The target is a bacterial MmcQ/YjbR family DNA-binding protein.

Target sequence: MTTHDDVRRICSRLPGAVEGVDRFGFSVEVKGKFKGFLWTWAERIDPKKARVVNDSVLAIIVPGLAAKDAINQSDPDKYIIDPHYNGFPAVLVRLDAVDPEELEDLIVEAWRCKAPPALVKQYDTSTQ

Starting nanobody, numbered sequentially along the chain: QVQLQESGGGLVQPGGSLRLSCAASGLSIDEYSASWYRQAPGKERELVATTTPFGGLTQYADSVKGRFTISRDNAKNTVSLQMNSLKPEDTAVYYCNLFLDTSLRDEDYWGQGTQVTVSS

Here is the predicted structure of the unmutated complex.
């Protein structure tokens, strides 16, 4: 079982990662833009009402649709399928089901998708 | 074709409020990062506020934190900026921006801008 504090701890090691405002999530600043790489999922509970934030599920960017499909198929208990995200390269992971090492791998890869090459190189050098 | 139309600018006294709106056509804003930028005369364009795809999180420039609120209404396909406690230094042309940067797509759209003037 993982928590938002586990996510904060992981992101604290990622160069340029910044926690969001209003809602839990992280982005990286690139050339005056903030590129989000993880955030809480908004769930459609009632089809006639607005979606409701579910703090137990994170949307996490993945490198592409092939990676998304592979991850989603790996364990249906860990990953939610939401048609609203069809065609968008992100997975929806249950924090109460994912193990900490898997969560860290997902988050680091999400950050790599958005971070400038110089920051990725800085990170790779420091972790080798 | 994609078009972004800003509205809601105008002249306001210091301490006043304005609400900017950006209507998008030719796309659904859901999967785009939505932002407001501003440019004052003689200065570079700067980020004011941004929200991620699906409205997942927001970020603000330090100069506007606590005073401005970005929001999106996916049903109306609009992005808004509520600007409270306005100061003369907030005077600028405000631009709506939608961008998408994934491994699959790289898209960046801008509106024409709306003037905000804060003066006594």
């Amino acid at each position: 079982m993982t928590t938002h504090d586990d996510v904060r701890r992981i992101c604290s090691r990622l160069p340029g990662a910044v926690e969001g405002v209003d809602r839990f999530g992280f982005s990286v600043e690139v050339k005056g833009k903030f590129k989000g790489f993880l955030w809480t999922w908004a769930e459609r509970i009632d089809p006639k009402k607005a979606r409701v934030v579910n703090d137990s599920v994170l949307a996490i960017i993945v490198p592409g649709l092939a990676a998304k499909d592979a991850i989603n198929q790996s364990d249906p208990d860990k990953y939610i399928i939401d048609p609203h995200y069809n065609g968008f390269p992100a997975v929806l992971v249950r924090l109460d089901a994912v193990d900490p090492e898997e969560l860290e791998d997902l988050i680091v890869e999400a950050w790599r998708c958005k971070a400038p090459p110089a920051l990725v190189k800085q990170y790779d050098t420091s972790t080798q | 074709q994609v078009q972004l139309q800003e509205s809601g600018g105008g002249l306001v006294q210091p301490g006043g409020s304005l609400r900017l709106s950006c209507a998008a056509s030719g796309l659904s804003i859901d999967e785009y990062s939505a932002s407001w930028y501003r440019q004052a005369p003689g200065k570079e364009r700067e980020l004011v506020a941004t929200t991620t795809p699906f409205g997942g999180l927001t970020q603000y420039a330090d100069s506007v934190k606590g005073r401005f609120t970005i929001s999106r209404d996916n049903a109306k396909n609009t992005v808004s900026l509520q600007m409270n406690s306005l100061k003369p230094e907030d005077t600028a042309v405000y631009y709506c921006n939608l961008f998408l940067d994934t491994s699959l797509r790289d898209e960046d759209y801008w509106g024409q801008g709306t003037q905000v003037t804060v003066s006594s």

All structures and changes in binding described here come from computation, and none has been checked by experiment.

The first mutant, Thr52→Asp/Phe99→Tyr/Leu100→Val, has lower predicted affinity than the starting nanobody, which remains the working design. In CDR2, Thr52 rests against the target's Trp39, whereas Asp leaves that ring, as does the neighboring Pro53. In CDR3, Tyr99 lies along the target's Lys33 and Lys35 much as Phe does, and Val100 gives up a faint contact with its Phe88. A carboxylate may be a poor partner for the tryptophan, but the substitutions are not tested separately.

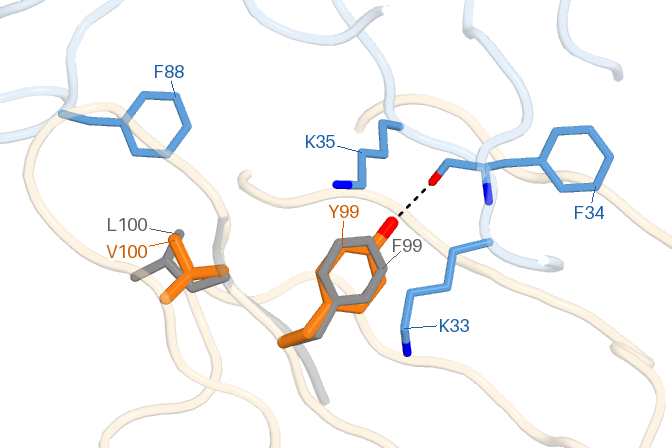
Phe99→Tyr and Leu100→Val near target Lys33, Lys35 and Phe88, with old side chains gray, new ones orange and target residues blue. These views use one predicted model apiece and draw its polar contacts as dashes; the text follows the consensus of the predictions, so the two can differ.

Thr52→His/Phe54→Leu/Phe99→Asp brings a large predicted loss, and the complex can no longer be modelled reliably. In the working design, the ring of Phe54 sits among the target's His84, Tyr85 and Phe88. Leucine might fill that aromatic patch less well, though either of the other substitutions could be responsible.

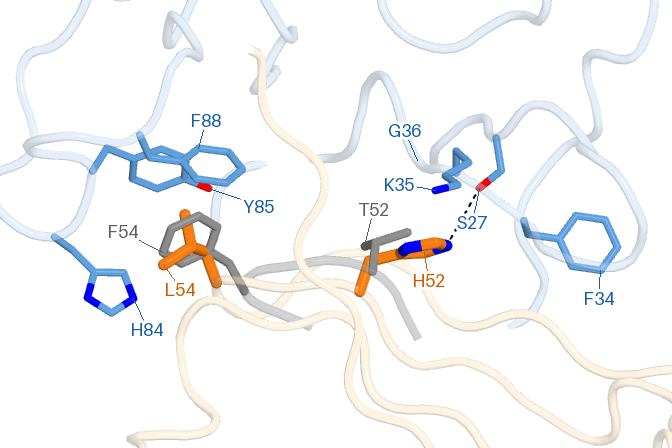
Phe54→Leu and Thr52→His, shown with target Phe34, His84, Tyr85 and Phe88.

Asn97→Asp, in CDR3, leaves predicted affinity essentially unchanged and is not kept. A hydrogen bond to the target's Lys33 becomes a salt bridge. The binder's Asp108 already pairs with that lysine, so another charge may add little.

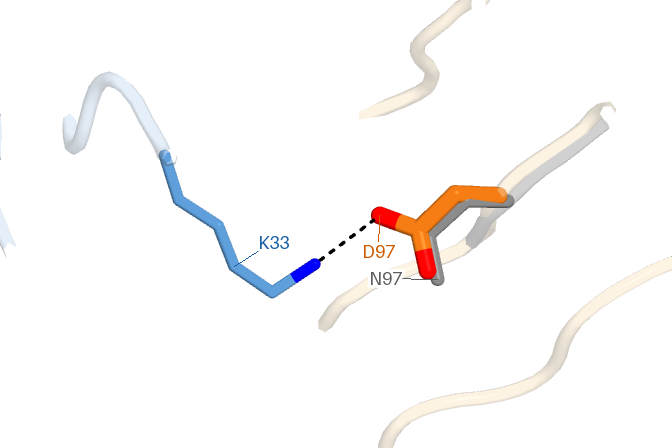
Asn97→Asp beside target Lys33.

Phe54→Arg/Gly56→Tyr/Thr102→Asn is strongly disfavored by the calculation and yields no dependable binding mode. It puts a charge in place of the Phe54 ring, adds bulk where the Gly56 backbone bonds to the target's Arg23, and alters the residue lying against its Pro89. Any of these could be disruptive.

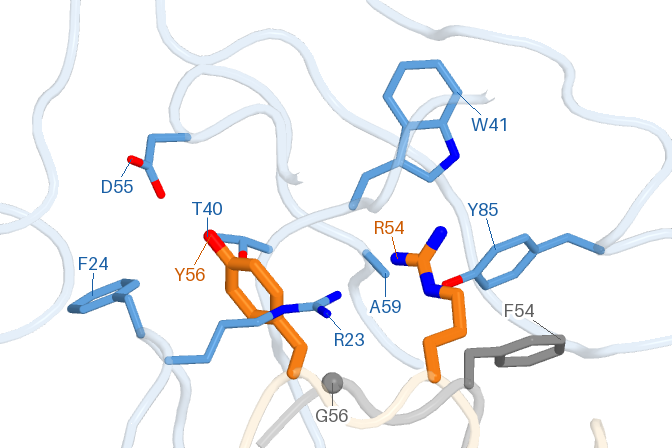
Phe54→Arg and Gly56→Tyr laid onto the working design's pose, near target Arg23, Phe24, Trp41 and Tyr85.

With Thr50→Arg alone, predicted affinity is far lower, and the nanobody's placement again becomes uncertain. Thr50 of CDR2 sits against the target's Phe34. A long, positive side chain probably does not fit there, close to the target's own Lys33.

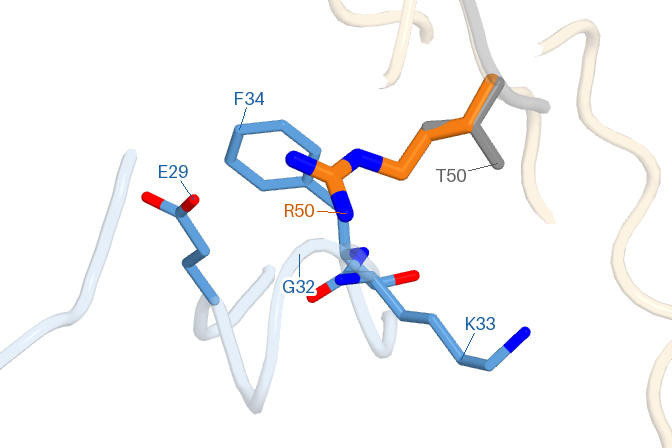
Thr50→Arg superimposed on the working design's pose, with target Glu29, Gly32, Lys33 and Phe34.

Asp30→Tyr/Thr58→Ala/Ser103→Thr is neutral in the calculation, so the starting sequence stays. In CDR1, Tyr30 trades a hydrogen bond with the target's His84 for packing against it. Ala58 loses the threonine's side-chain bonds to the target's Val21 and Asp22 but keeps the main-chain pairing with Val21. Thr103 retains the bond to the backbone of target Pro63 and also leans on that residue. Gains and losses may cancel, or each may be small.

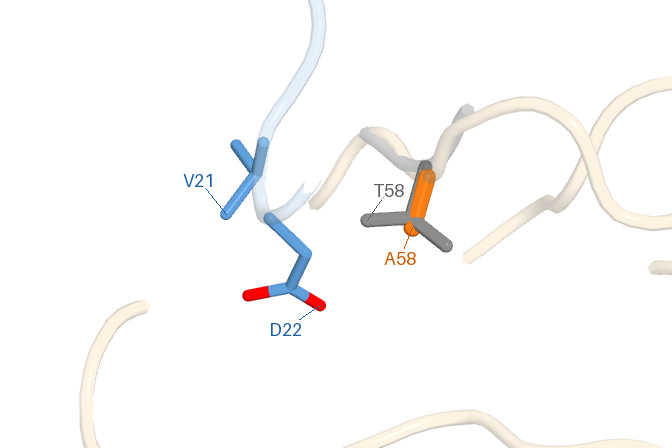
Thr58→Ala next to target Val21 and Asp22.

Leu57→Phe is expected to enhance affinity, and this mutant becomes the working design. The CDR2 leucine covers the target's Gly20, Gly25 and Phe26. Phenylalanine keeps those contacts and extends to Arg23, Ser27 and Trp39. Glycines leave the target's backbone exposed, and a broad, flat ring seems to cover that surface better than a branched chain.

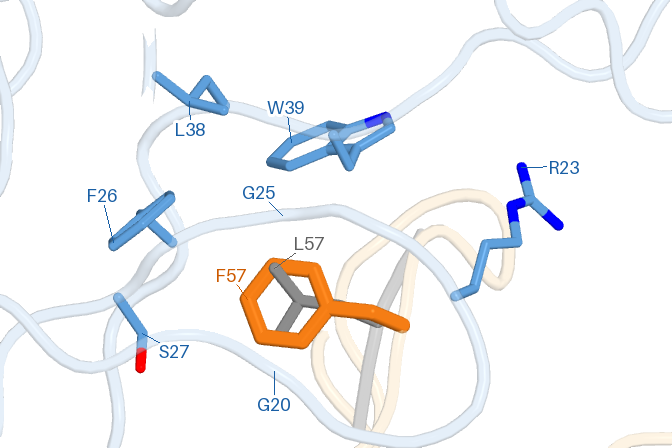
Leu57→Phe among target Gly20, Arg23, Gly25, Phe26, Ser27 and Trp39.

Glu31→Pro/Thr58→Ser/Leu100→Ile gives a further predicted gain, and all three substitutions are carried forward. Their contacts hardly change: Pro31 meets the target's Phe88 as Glu did, Ser58 preserves the bonds to its Val21 and Asp22, and Ile100 only grazes Phe88. The binder's Gln59 picks up a hydrogen bond to target Ser27. Proline may stiffen CDR1 and suit an aromatic neighbor better than a charge does, but no substitution can be credited individually.

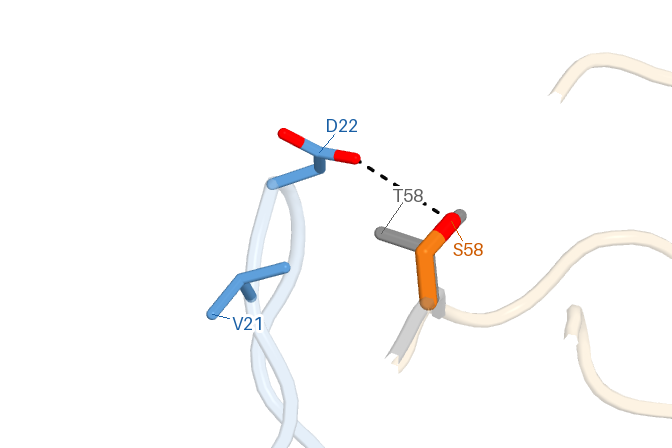
Thr58→Ser with target Val21 and Asp22.

Ser28→Thr makes no appreciable difference to predicted affinity and is set aside. Neither residue at this CDR1 position holds a lasting contact with the target. A bond from framework Tyr37 to the backbone of target Gly32 disappears at no evident cost.

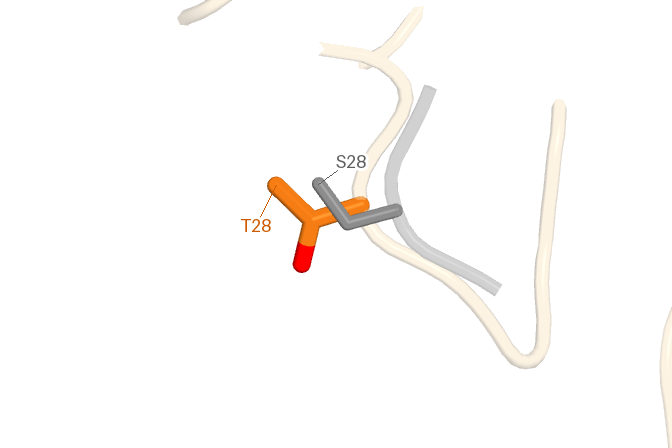
Ser28→Thr, with no target residue close enough to be drawn.

Phe99→Ser is favored by the calculation and joins the working design. Phe99 lies along the target's Lys33 and Lys35, while serine makes no persistent contact. The binder also loses the Asp108 salt bridge to Lys33 and the hydrogen bonds from Tyr37 to Gly32 and from Gln59 to Ser27, so the contacts do not explain the gain. Perhaps a small, neutral residue relieves crowding. The earlier Tyr and Asp at this position came with other substitutions and cannot settle the point.

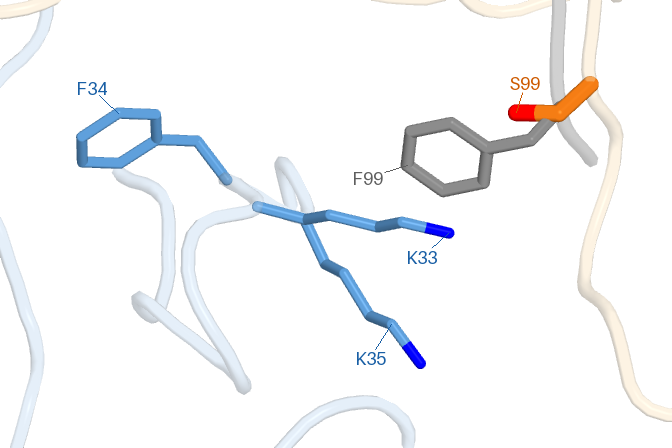
Phe99→Ser beside target Lys33, Phe34 and Lys35.

For Gln59→Trp, predicted affinity falls sharply. Both side chains at this CDR2 position touch the target's Phe34, but tryptophan loses glutamine's hydrogen bond to the backbone of Glu19. The return of the binder's Asp108 salt bridge does not compensate. The site appears to need a slender polar group that can reach the edge of the target's strand.

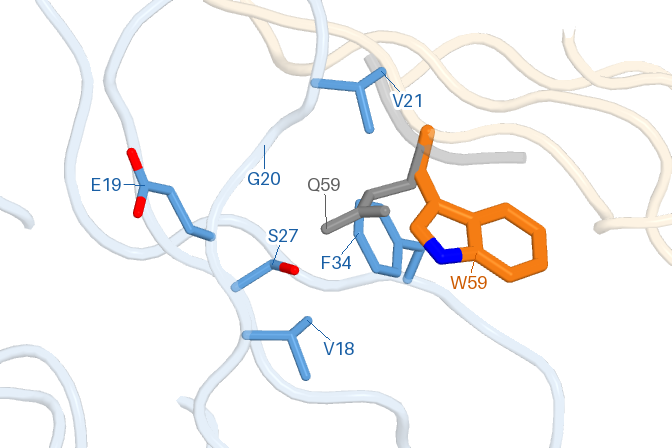
Gln59→Trp near target Glu19, Ser27 and Phe34.

Leu104→Val comes out level with the working design in the calculation and is not adopted. The shorter CDR3 side chain still reaches the target's Leu65 and Pro89, and the binder's Thr102 adds a contact with Phe88. Either aliphatic residue seems adequate for this nonpolar patch.

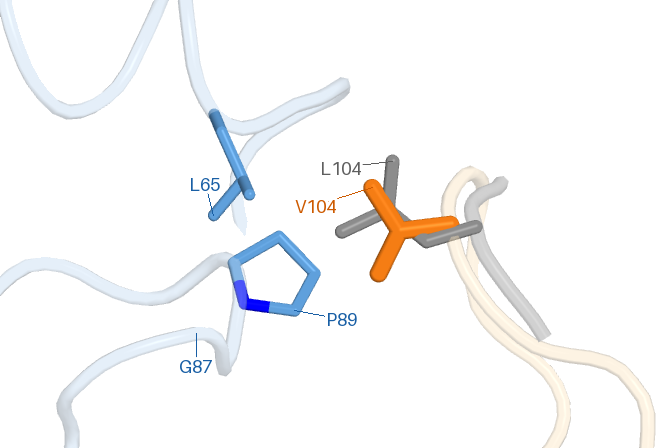
Leu104→Val with target Leu65, Gly87 and Pro89.

Ser103→Leu has no clear effect on predicted affinity, and serine stays. Leucine replaces the hydrogen bond to the backbone of target Pro63 with nonpolar contact, while the binder's Leu104 slips away from Leu65. That hydrogen bond appears replaceable.

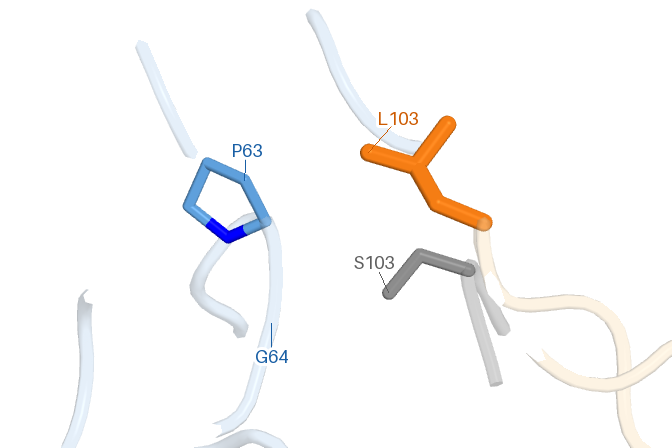
Ser103→Leu beside target Pro63 and Gly64.

Gly56→Ala is expected to reduce affinity severely. Alanine keeps the backbone bond to the target's Arg23 and even touches Trp39, but the adjacent Gly55 loses its own bond to Arg23. The added methyl probably distorts a CDR2 turn that depends on glycine's small size or backbone freedom. This would also fit the large predicted loss in the mutant carrying Tyr56.

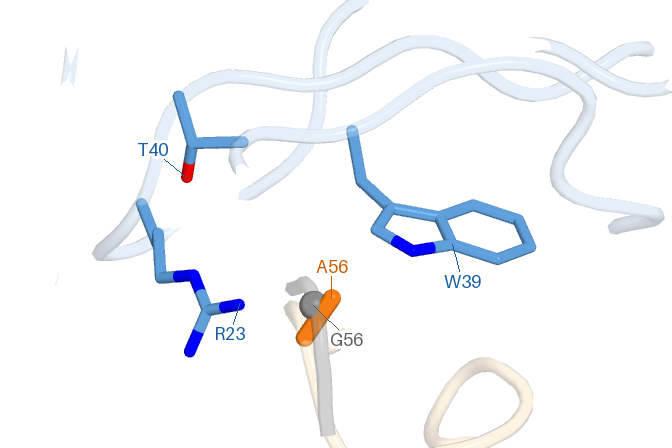
Gly56→Ala with target Arg23, Trp39 and Thr40.

Pro53→Gly produces a predicted loss. Proline nestles against the target's Trp39 and Phe88, whereas glycine only brushes Trp39. The binder's Thr52 also leaves that tryptophan, and Phe54 comes into contact with it instead. The proline likely supplies both nonpolar surface and the rigidity that positions its neighbors.

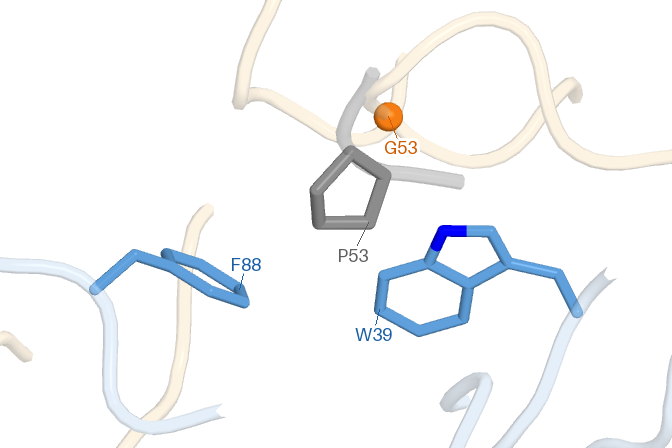
Pro53→Gly near target Trp39 and Phe88.

Asp30→Leu lowers predicted affinity. In the current working design Asp30 rests against the target's His84, and leucine does the same, so the contacts offer no clear reason. A preference for some polarity is possible, and would be compatible with the tyrosine tolerated here in an earlier combination.

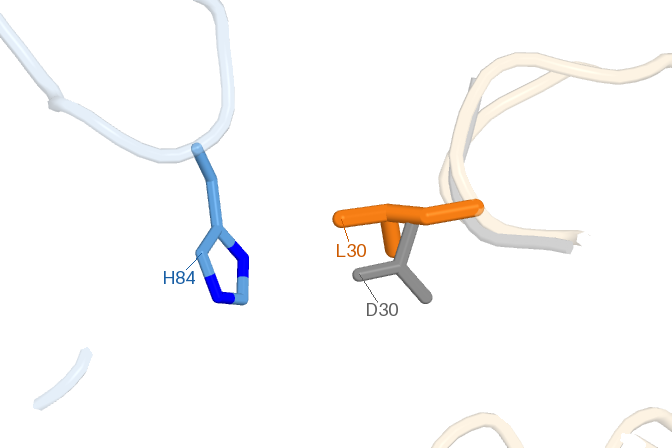
Asp30→Leu beside target His84.

Phe57→Gln is disfavored by the calculation. Glutamine still covers the target's Gly20, Arg23 and Gly25, and forms hydrogen bonds to Ser27 and the Phe26 backbone, but it no longer reaches Trp39. The binder's Gln59 and Tyr60 gain hydrogen bonds too. As in the comparison with leucine, broad coverage by a ring seems to be what counts, and new polar contacts do not make up for it.

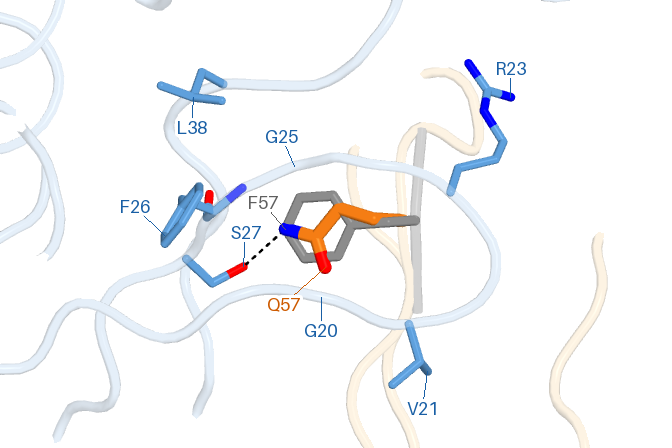
Phe57→Gln among target Gly20, Arg23, Gly25, Phe26 and Ser27.

With Asp30→Leu/Thr50→Ser/Phe57→Leu, predicted affinity is much lower and no reliable complex emerges. Leu30 is already disfavored on its own, and Leu57 reverses an earlier predicted gain. Ser50 removes a methyl group beside the target's Phe34, though its share of the loss is unknown.

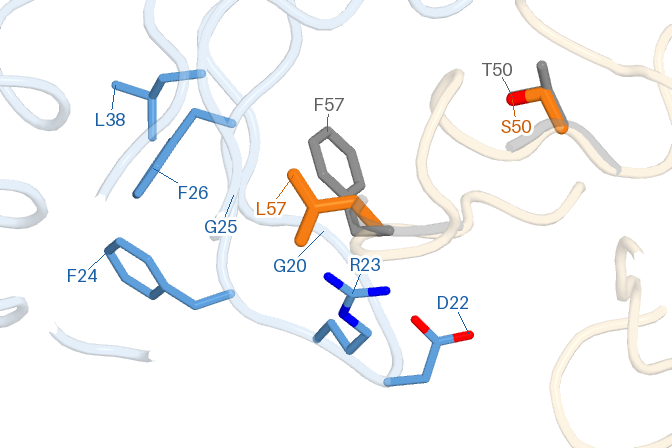
Phe57→Leu and Thr50→Ser laid onto the working design's pose, with target Gly20, Arg23, Gly25 and Phe26.

The best design overall is therefore Glu31→Pro/Leu57→Phe/Thr58→Ser/Phe99→Ser/Leu100→Ile. Its predicted affinity is far higher than that of the starting nanobody, and its interface is modelled with confidence.

Final sequence: QVQLQESGGGLVQPGGSLRLSCAASGLSIDPYSASWYRQAPGKERELVATTTPFGGFSQYADSVKGRFTISRDNAKNTVSLQMNSLKPEDTAVYYCNLSIDTSLRDEDYWGQGTQVTVSS

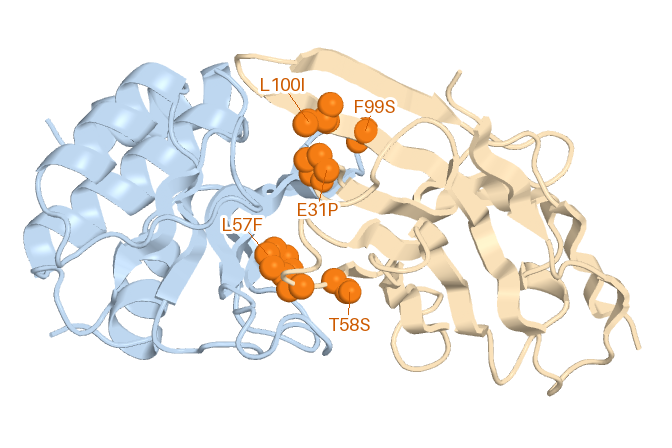
The whole final complex, with the target pale blue, the binder pale orange and the side chains that differ from the start as orange spheres.

Against this target, the predictions favor a binder whose interface is carried chiefly by CDR2. They favor an aromatic ring at binder position 57, spread from the target's Gly20 and Gly25 to Trp39, along with proline at 53 against Trp39 and Phe88, glycine at 56 beside Arg23, and glutamine at 59 bonded to the Glu19 backbone. Position 50 appears to need a compact side chain against the target's Phe34. Thr52 and Phe54 also meet target aromatics and look worth keeping, although they are only ever changed in combination. The main chain at 58 pairs with the target's Val21 whether the residue is Thr, Ala or Ser.

Outside CDR2, the calculation prefers serine to phenylalanine at 99 and aspartate to leucine at 30, and favors Pro31 and Ile100 as a set with Ser58. It is indifferent to the substitutions tried at 28, 97, 103 and 104. The changes it argues against most clearly are added bulk at 50, 56 or 59, removal of the proline at 53, and exchange of the ring at 57 for a smaller or polar side chain, even one that makes new hydrogen bonds.